# Side-chain swaps in an antibody Fv modelled against an anchovy caspase b-like protein

## The starting design

The target was a caspase b-like protein from the anchovy Engraulis encrasicolus, possibly a single domain of it, and the binder was an antibody Fv. All structures and binding effects described here were computed, and none was measured in a laboratory.

Target sequence: MEQTVDPDLKEVLRKTLDDLDERAFKSFKRDLRDQKKIPWSQLETADRDDTVDLMVQVYTSEAGDVMLSILLKIGQNQLAHDLNRNLISDQESQHLAIGEG

Starting design: VH: DVQLQESGPSLVKPSQTLSLTCSVTGDSFRAVVISWIRKFPGNRLEYMGYVLYEDDTAYNPSLKSRISITRDTSKNQYYLDLNSVTTEDTATYYCANWNFEYWGQGTLVTVSA VL: DIVLTQSPATLSVTPGNSVSLSCRASQSVGKRLHWYQQKSHESPRLLIKAASTRLSGIPSRFSGSGSGTDFTLSINSVETEDFGMYFCQQRDVDGTTFGGGTKLEIK

Predicted starting complex, target first:
């Protein structure tokens, strides 16, 4: 499976966005738009699950790095720390999660 | 695409501080967390560490008394300082992103009197 | 501190033959074992992540296997561009380490 996108990657990213309140999530989406890879027309109405799907579709295996970048930029330092450790653990548990296609 | 490039002096005297810069260009979102790695003569690789944000670092325990890794987000630059160097610190120094898919070209630093 | 021991240190092979490179960890690393190639005057190149996942663009003659403490990189029908150094790497929240390397050289 490992093309560069892992089913467990989506779960890690979704849990991370679940921990943003609505104000922070809107800030997150605006910064994501500013990367100019996902049109605002798709992001404006996207919920957290939609946003993760879009990020994985566009950034593939690097979606985690993009989320880290935005979290740091909007001042969500603890969440970025937690995401970084979860991304490392996701690589650790990849086979345990049966993330193979 | 993203590109990483190490820069800094190629020669450092013993007891001085070795200071290197990793510059990230292109799709900088692909390289937000930058690790430093060095390769000694004899082909041994040693992981050195990274910084996530101010005061959130992870360092190789063997280096932690001498190493400082910092970043300047406005410049997309990451800095390595290694204090009190000896000839044993002679190596090629690399920066890489957190999943190690992108590496800089490496810069040879010689520590010699 | 997890030590990765690669064997053999040097492996001489005639192009066209197949080889296996070993990496052993001092304690279990699960599947978090990665393989790199480094040719002379180049930066390391990630070949295999998570023990067995080949990166895009890596030739299918490269494959990885193993879990826990014992890992193998296999190269079927070695080609002349395959000669160089091979390193294993483990990644953990508490630290990253590399093996000592195997030099693959022409026999």
């Amino acid at each position: 499976m490992e093309q560069t996108v892992d089913p467990d990657l989506k779960e890690v990213l979704r849990k991370t966005l679940d921990d943003l309140d609505e104000r922070a999530f809107k800030s997150f989406k605006r910064d994501l738009r500013d990367q100019k890879k996902i049109p605002w027309s798709q992001l404006e109405t996207a919920d957290r699950d939609d946003t993760v799907d879009l990020m994985v579709q566009v950034y593939t295996s690097e979606a985690g790095d993009v989320m880290l970048s935005i979290l740091l930029k909007i001042g969500q330092n603890q969440l970025a720390h937690d995401l970084n450790r979860n991304l490392i653990s996701d690589q650790e548990s990849q086979h345990l999660a049966i993330g193979e296609g | 695409d993203v590109q990483l490039q190490e820069s800094g002096p190629s020669l450092v005297k013993p007891s001085q501080t070795l200071s290197l810069t990793c510059s990230v260009t292109g799709d900088s979102f692909r390289a937000v967390v930058i690790s430093w790695i060095r390769k000694f003569p004899g082909n041994r690789l040693e992981y050195m560490g990274y910084v996530l944000y101010e005061d959130d670092t992870a360092y190789n325990p063997s280096l932690k008394s001498r190493i400082s890794i910092t970043r300047d987000t406005s410049k997309n630059q990451y800095y390595l300082d290694l204090n009190s160097v000896t000839t044993e610190d002679t190596a090629t120094y690399y920066c890489a992103n957190w999943n190690f898919e992108y590496w800089g070209q490496g810069t040879l630093v010689t520590v010699s009197a | 501190d997890i030590v990765l021991t690669q064997s053999p240190a040097t492996l001489s092979v005639t192009p066209g033959n197949s080889v296996s490179l070993s990496c052993r960890a001092s304690q279990s690393v699960g599947k978090r074992l990665h393989w790199y190639q480094q040719k002379s005057h180049e930066s390391p190149r990630l070949l295999i992540k998570a023990a067995s996942t080949r990166l895009s663009g890596i030739p299918s003659r490269f494959s990885g296997s193993g879990s826990g403490t014992d890992f193998t990189l296999s190269i079927n029908s070695v080609e002349t561009e395959d000669f160089g150094m091979y390193f294993c790497q483990q990644r953990d929240v508490d630290g990253t380490t590399f093996g000592g390397g195997t030099k693959l050289e022409i026999k």

Residues are numbered sequentially along each chain, not by an antibody scheme. The Fv sat against a largely helical surface. In heavy-chain CDR-H1, F29 rested against target Y59 and V66, R30 formed a salt bridge with target E62, and V32 met target S69. In CDR-H2, Y50 and D56 hydrogen-bonded to target N84 and H81, respectively, with L52 and Y53 adding packing. In CDR-H3, W98 hydrogen-bonded to target D65 and Y102 to target E62. The light chain covered target I88, Q91 and E92.

Each mutant was compared with the parent, meaning the best design up to that point.

## Heavy-chain loops facing target Y59, E62, H81 and N84

Heavy-chain D56T/Y102K was predicted to impair binding severely. In the parent, D56 had hydrogen-bonded to target H81, and Y102 had both bonded to and lain against target E62. The mutant could not be placed reliably, so its contacts were unknown. Lysine might seem a natural partner for glutamate, but any benefit was not enough to rescue this pair.

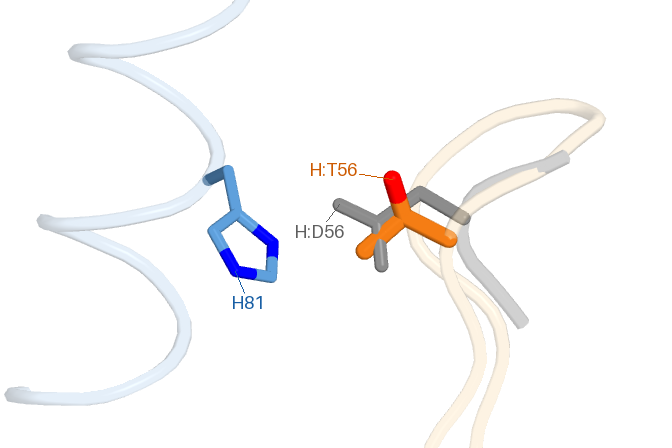
Heavy-chain D56T beside target H81, with the old side chain in gray, the new one in orange and target residues in blue. Here and below, any dashes link polar atoms that lie close in one sampled model; some don't hold up in repeat predictions, and the text doesn't count them.

For heavy-chain F29M/Y50H, predicted affinity was lower. Methionine kept the contact with target V66 but exchanged Y59 for Q35 and S69. The shorter histidine only grazed target N84, to which tyrosine had hydrogen-bonded. Either the lost ring packing or the lost bond could have been responsible.

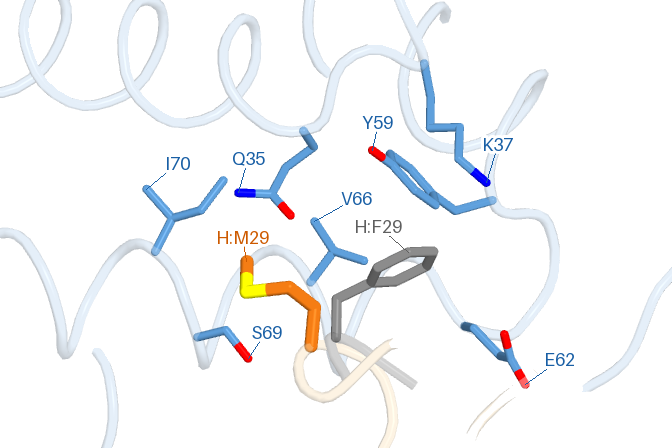
Heavy-chain F29M among target Q35, Y59, V66 and S69.

Heavy-chain F29N/D56T came out far behind in the prediction. No dependable complex was obtained. Asparagine offers a small polar group where phenylalanine had covered target Y59 and V66, and threonine lacks the carboxylate that had faced target H81. Both mutants containing D56T had now fared badly, although each carried a second swap.

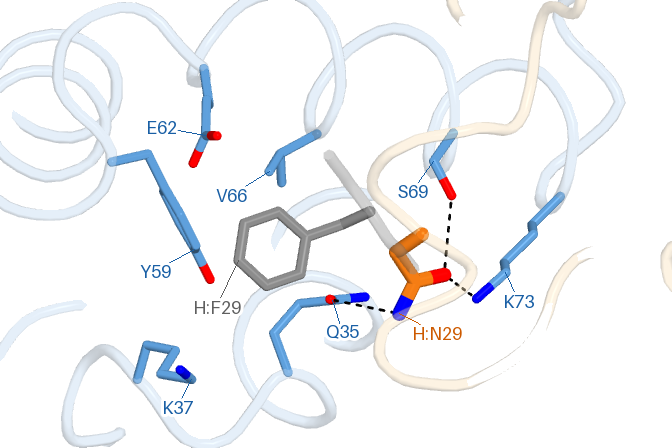
Heavy-chain F29N near target Y59, V66 and S69.

## The light-chain edge and neighbouring heavy-chain positions

Light-chain T53H/D92W was far inferior by the score. T53, in CDR-L2, had made no lasting contact, while D92, in CDR-L3, had lain close to the like-charged target E92. Removing that charge might have relieved repulsion, but both replacements were bulkier and may have been hard to accommodate. The model was too uncertain to tell.

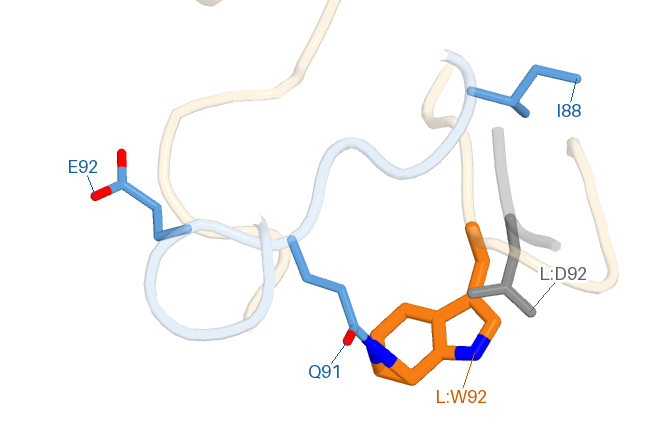
Light-chain D92W with target I88, Q91 and E92.

Heavy-chain Y50N with light-chain K49R was expected to be a much weaker binder. Its position on the target was unresolved. K49, a framework residue, had made no persistent contact, whereas Y50 had bonded to target N84. Asparagine can also form hydrogen bonds, but it probably lacked the reach of tyrosine.

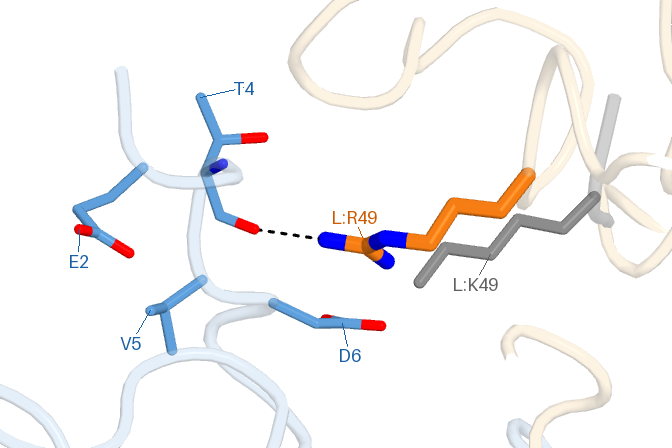
Light-chain K49R with target E2, T4, V5 and D6.

Combining heavy-chain N99M with light-chain K49Q gave a far lower predicted affinity. Again there was no trustworthy arrangement to inspect. N99, in CDR-H3, had only brushed target Q91, and K49 had not engaged the target, so the parent's contacts did not explain the loss.

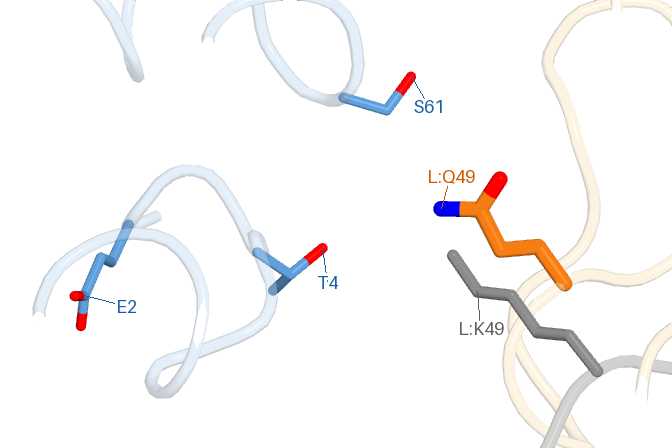
Light-chain K49Q with target E2, T4 and S61.

## Heavy-chain loops at target E62 and D65

Heavy-chain W98R/Y102S was predicted to improve binding greatly. Tryptophan had hydrogen-bonded to target D65 and packed against D65, L87 and Q91. Arginine formed a salt bridge with D65 and still lay against L87, a good fit for a charged tip on a long aliphatic stem. Serine gave up tyrosine's contacts with target E62, while light-chain R32 gained one with target S89. The salt bridge was the likeliest source of the gain, though the swaps were not separated. This mutant became the parent.

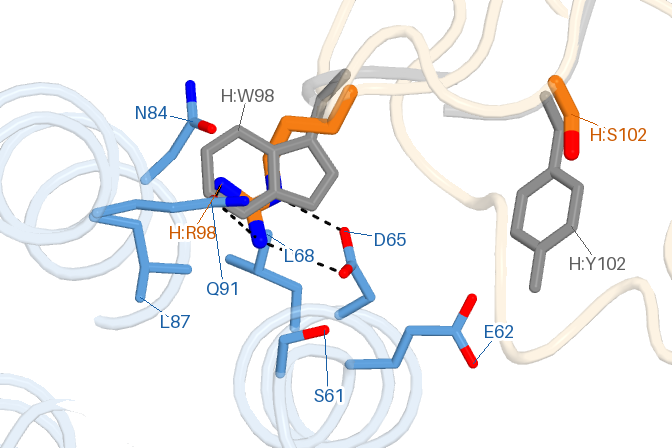
Heavy-chain W98R/Y102S with target E62, D65, L87 and Q91.

Heavy-chain R30L/Y53S came out ahead in the prediction. Leucine stayed against target E62 without arginine's salt bridge. Serine only skimmed target L72, whereas tyrosine had covered L72 and N77. Elsewhere, heavy-chain V32 gained contact with target D65 and heavy-chain L52 lost its packing against target H81. Smaller side chains may have let the loops settle more favorably, but the contacts gave no clear explanation. Both swaps were carried forward.

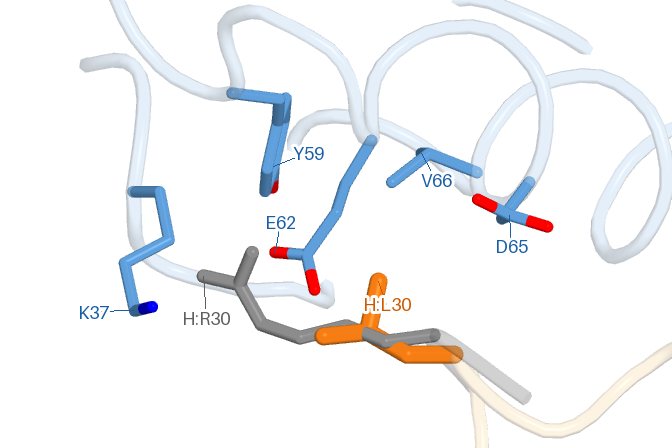
Heavy-chain R30L with target Y59, E62, D65 and V66.

## Light-chain CDR-L1 and CDR-L2

With light-chain R32K/A50S, predicted affinity was essentially unchanged. R32 had rested against target E92, whereas lysine made only glancing contact with S89 and D90. Serine lost alanine's faint touch on target H95. These peripheral contacts appeared to contribute little, and the parent was retained.

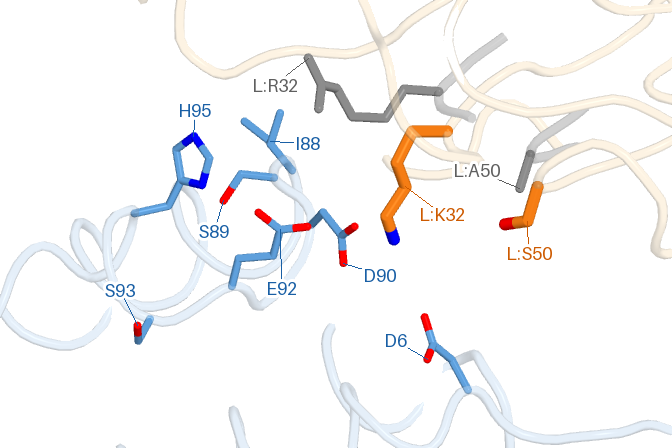
Light-chain R32K/A50S with target S89, D90, E92 and H95.

Light-chain R32S/R54K was about level with the parent by the score. Serine still met target E92, and neither arginine nor lysine at position 54 held on to the target. Position 32 therefore seemed not to need a long or positive side chain. Neither swap was kept.

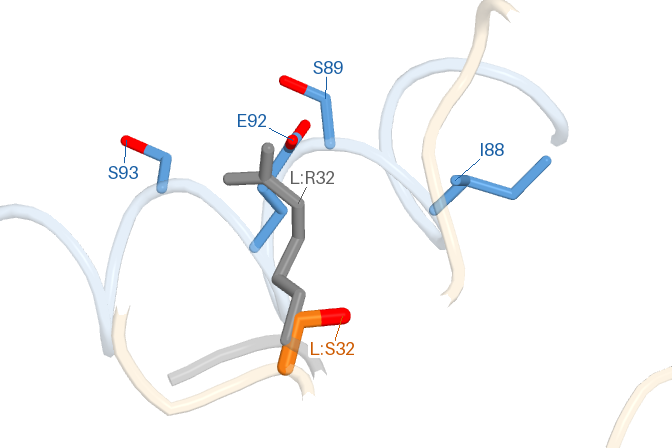
Light-chain R32S beside target I88, S89, E92 and S93.

## CDR-H1, CDR-H2 and CDR-H3 along the target helices

Heavy-chain F29Y/V32A was expected to bind about as well as the parent. Tyrosine preserved the contact with target V66 and a backbone hydrogen bond to S69, but lost Q35 and Y59. Alanine kept target L68 and S69 while losing D65, and light-chain A50 picked up target E92. A ring at position 29 and a small nonpolar residue at 32 apparently sufficed, but the parent stayed in place.

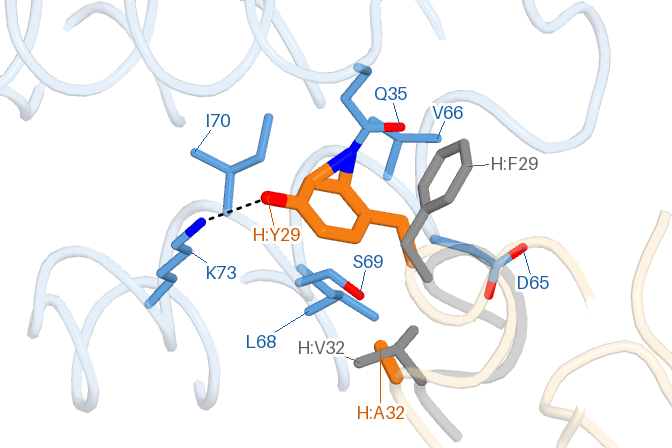
Heavy-chain F29Y/V32A with target Q35, D65, V66, L68 and S69.

Predicted affinity was higher for heavy-chain N99T/S102Y. Neither asparagine nor threonine at position 99 made a sustained contact, and the restored tyrosine only brushed target E62. Heavy-chain F29 gained target D65 and lost Q35. These small differences did not account for the result, which may have reflected the shape of CDR-H3. This mutant was adopted as the parent.

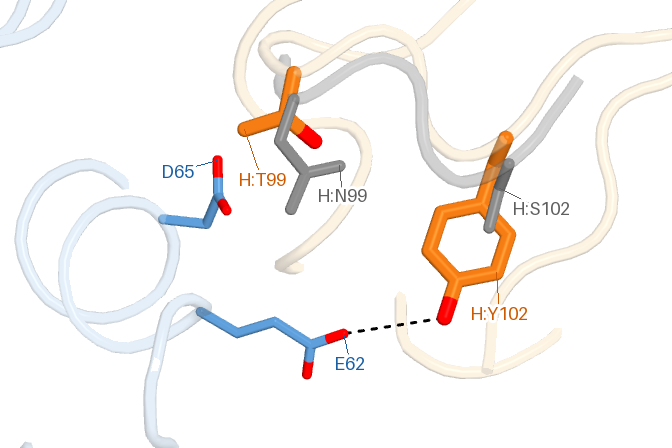
Heavy-chain N99T/S102Y near target E62 and D65.

Heavy-chain F29M/L30R was inferior by the score. Phenylalanine had lain against target Y59, D65 and V66, whereas methionine met Q35, S69 and I70. Arginine recovered the salt bridge with target E62 but lost leucine's contact with D65. Regaining the ion pair was thus not enough, perhaps because packing near D65 and V66 mattered more.

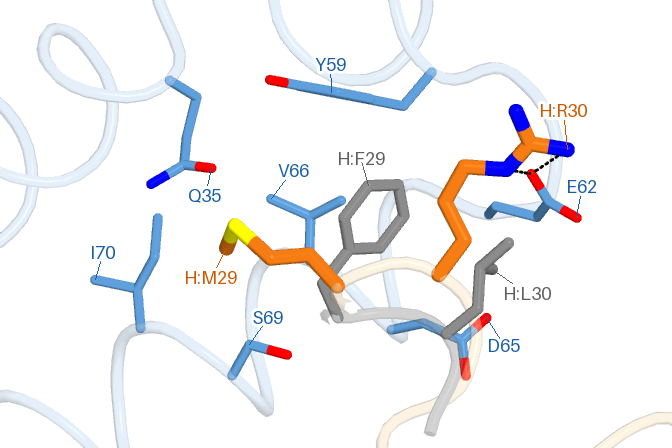
Heavy-chain F29M/L30R with target Q35, Y59, E62, D65, V66, S69 and I70.

Heavy-chain Y50V/Y102H was predicted to impair binding. Valine lost tyrosine's hydrogen bond to target N84 and its packing against I88, and histidine lost the light contact with target E62. The Fv also moved: heavy-chain V32 and L52 gained target L72 and H81, respectively, while heavy-chain F29 and V32 left D65 and light-chain R32 left Q91. Y50 may have helped to fix the orientation of the binder.

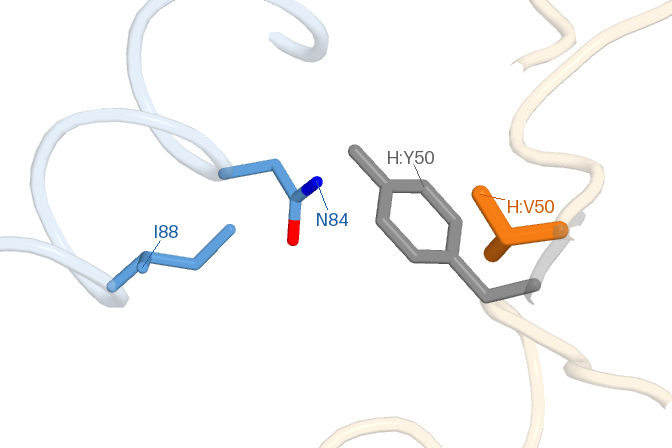
Heavy-chain Y50V with target N84 and I88.

## The light chain at target I88 to Q94

Light-chain R32T/R54V made no appreciable difference to predicted affinity. In this parent, R32 lay against target Q91, and threonine only grazed Q91, E92 and S93. Valine lost arginine's marginal contact with target G101. Both positions again appeared tolerant, and the swaps were not retained.

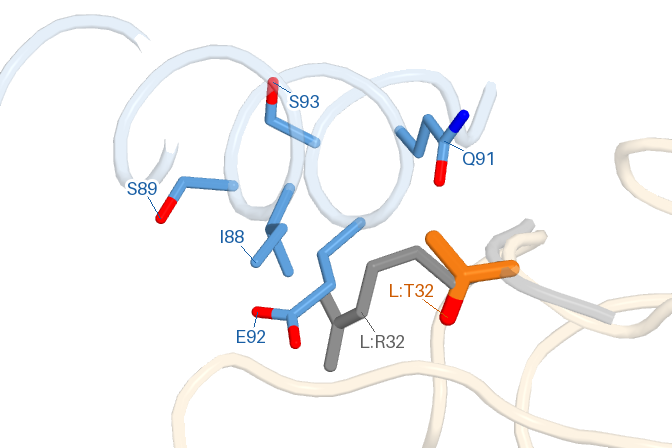
Light-chain R32T with target Q91, E92 and S93.

Light-chain K31T/D92S came out even with the parent in the prediction. Threonine settled against target S93 in place of lysine's slight contacts with Q91 and Q94. Serine, like aspartate, only just reached target I88. Removing one positive and one negative charge together had little net effect, so the parent stood.

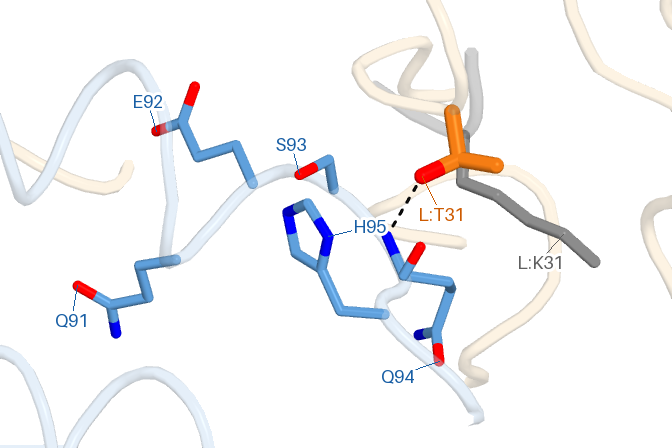
Light-chain K31T with target Q91, S93 and Q94.

## Heavy-chain positions 29 and 50

Heavy-chain F29M/Y50L was expected to be a weaker binder. Methionine kept target V66 but traded Y59 and D65 for Q35 and S69. Leucine, with no hydroxyl and less reach than tyrosine, engaged neither target N84 nor I88. The binder shifted much as it had with Y50V/Y102H: heavy-chain V32 went from target D65 to L72, and heavy-chain L52 gained H81. The recurrence suggested that losing Y50 drove the movement.

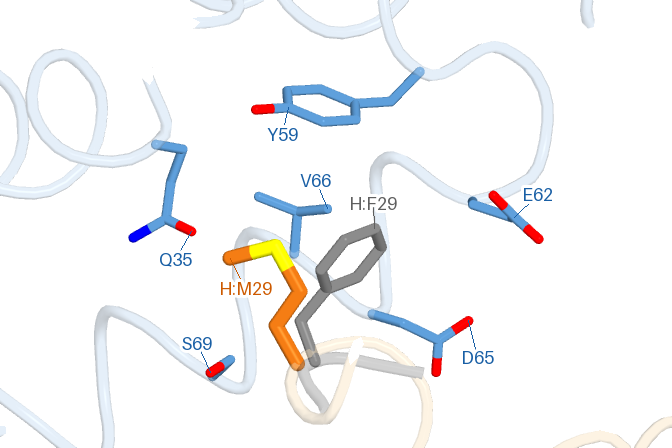
Heavy-chain F29M with target Q35, Y59, D65, V66 and S69.

## The final design and the target's preferences

The best design overall carried heavy-chain R30L/Y53S/W98R/N99T, with Y102 restored and the light chain unchanged. Its interface was modelled with confidence, and its predicted affinity was far higher than that of the starting design.

Final design: VH: DVQLQESGPSLVKPSQTLSLTCSVTGDSFLAVVISWIRKFPGNRLEYMGYVLSEDDTAYNPSLKSRISITRDTSKNQYYLDLNSVTTEDTATYYCANRTFEYWGQGTLVTVSA VL: DIVLTQSPATLSVTPGNSVSLSCRASQSVGKRLHWYQQKSHESPRLLIKAASTRLSGIPSRFSGSGSGTDFTLSINSVETEDFGMYFCQQRDVDGTTFGGGTKLEIK

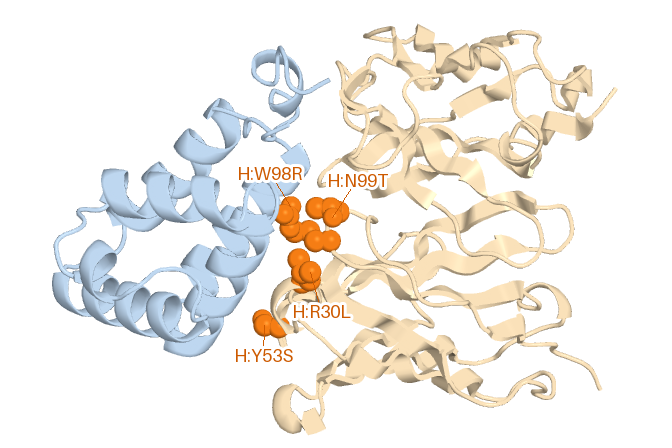
The whole final complex, with the target in pale blue, the binder in pale orange and side chains that differ from the start as orange spheres.

The predictions favored an interface carried mainly by the heavy chain. At position 98, they favored arginine, paired with target D65 and lying against L87. Around it, they favored an aromatic ring at 29 over target V66, leucine at 30 against E62 and D65, and a small nonpolar residue at 32 against L68 and S69. In CDR-H2, they favored tyrosine at 50, reaching target N84 and I88, and aspartate at 56, bonded to H81. Heavy-chain S53, T99 and Y102 belonged to favorable pairs but had little direct contact. Because swaps always came in pairs, each of these assignments remained an inference.

Every mutant that replaced heavy-chain Y50 or D56, put methionine or asparagine at heavy-chain 29, or altered light-chain K49 fell behind in the prediction, as did the bulky light-chain pair T53H/D92W. Light-chain positions 31, 32, 50 and 54 tolerated the swaps tried without predicted gain. Overall, the predictions favored a positive charge directed at target D65 and flanked by nonpolar packing, and disfavored giving up the aromatic side chains at heavy-chain 29 and 50.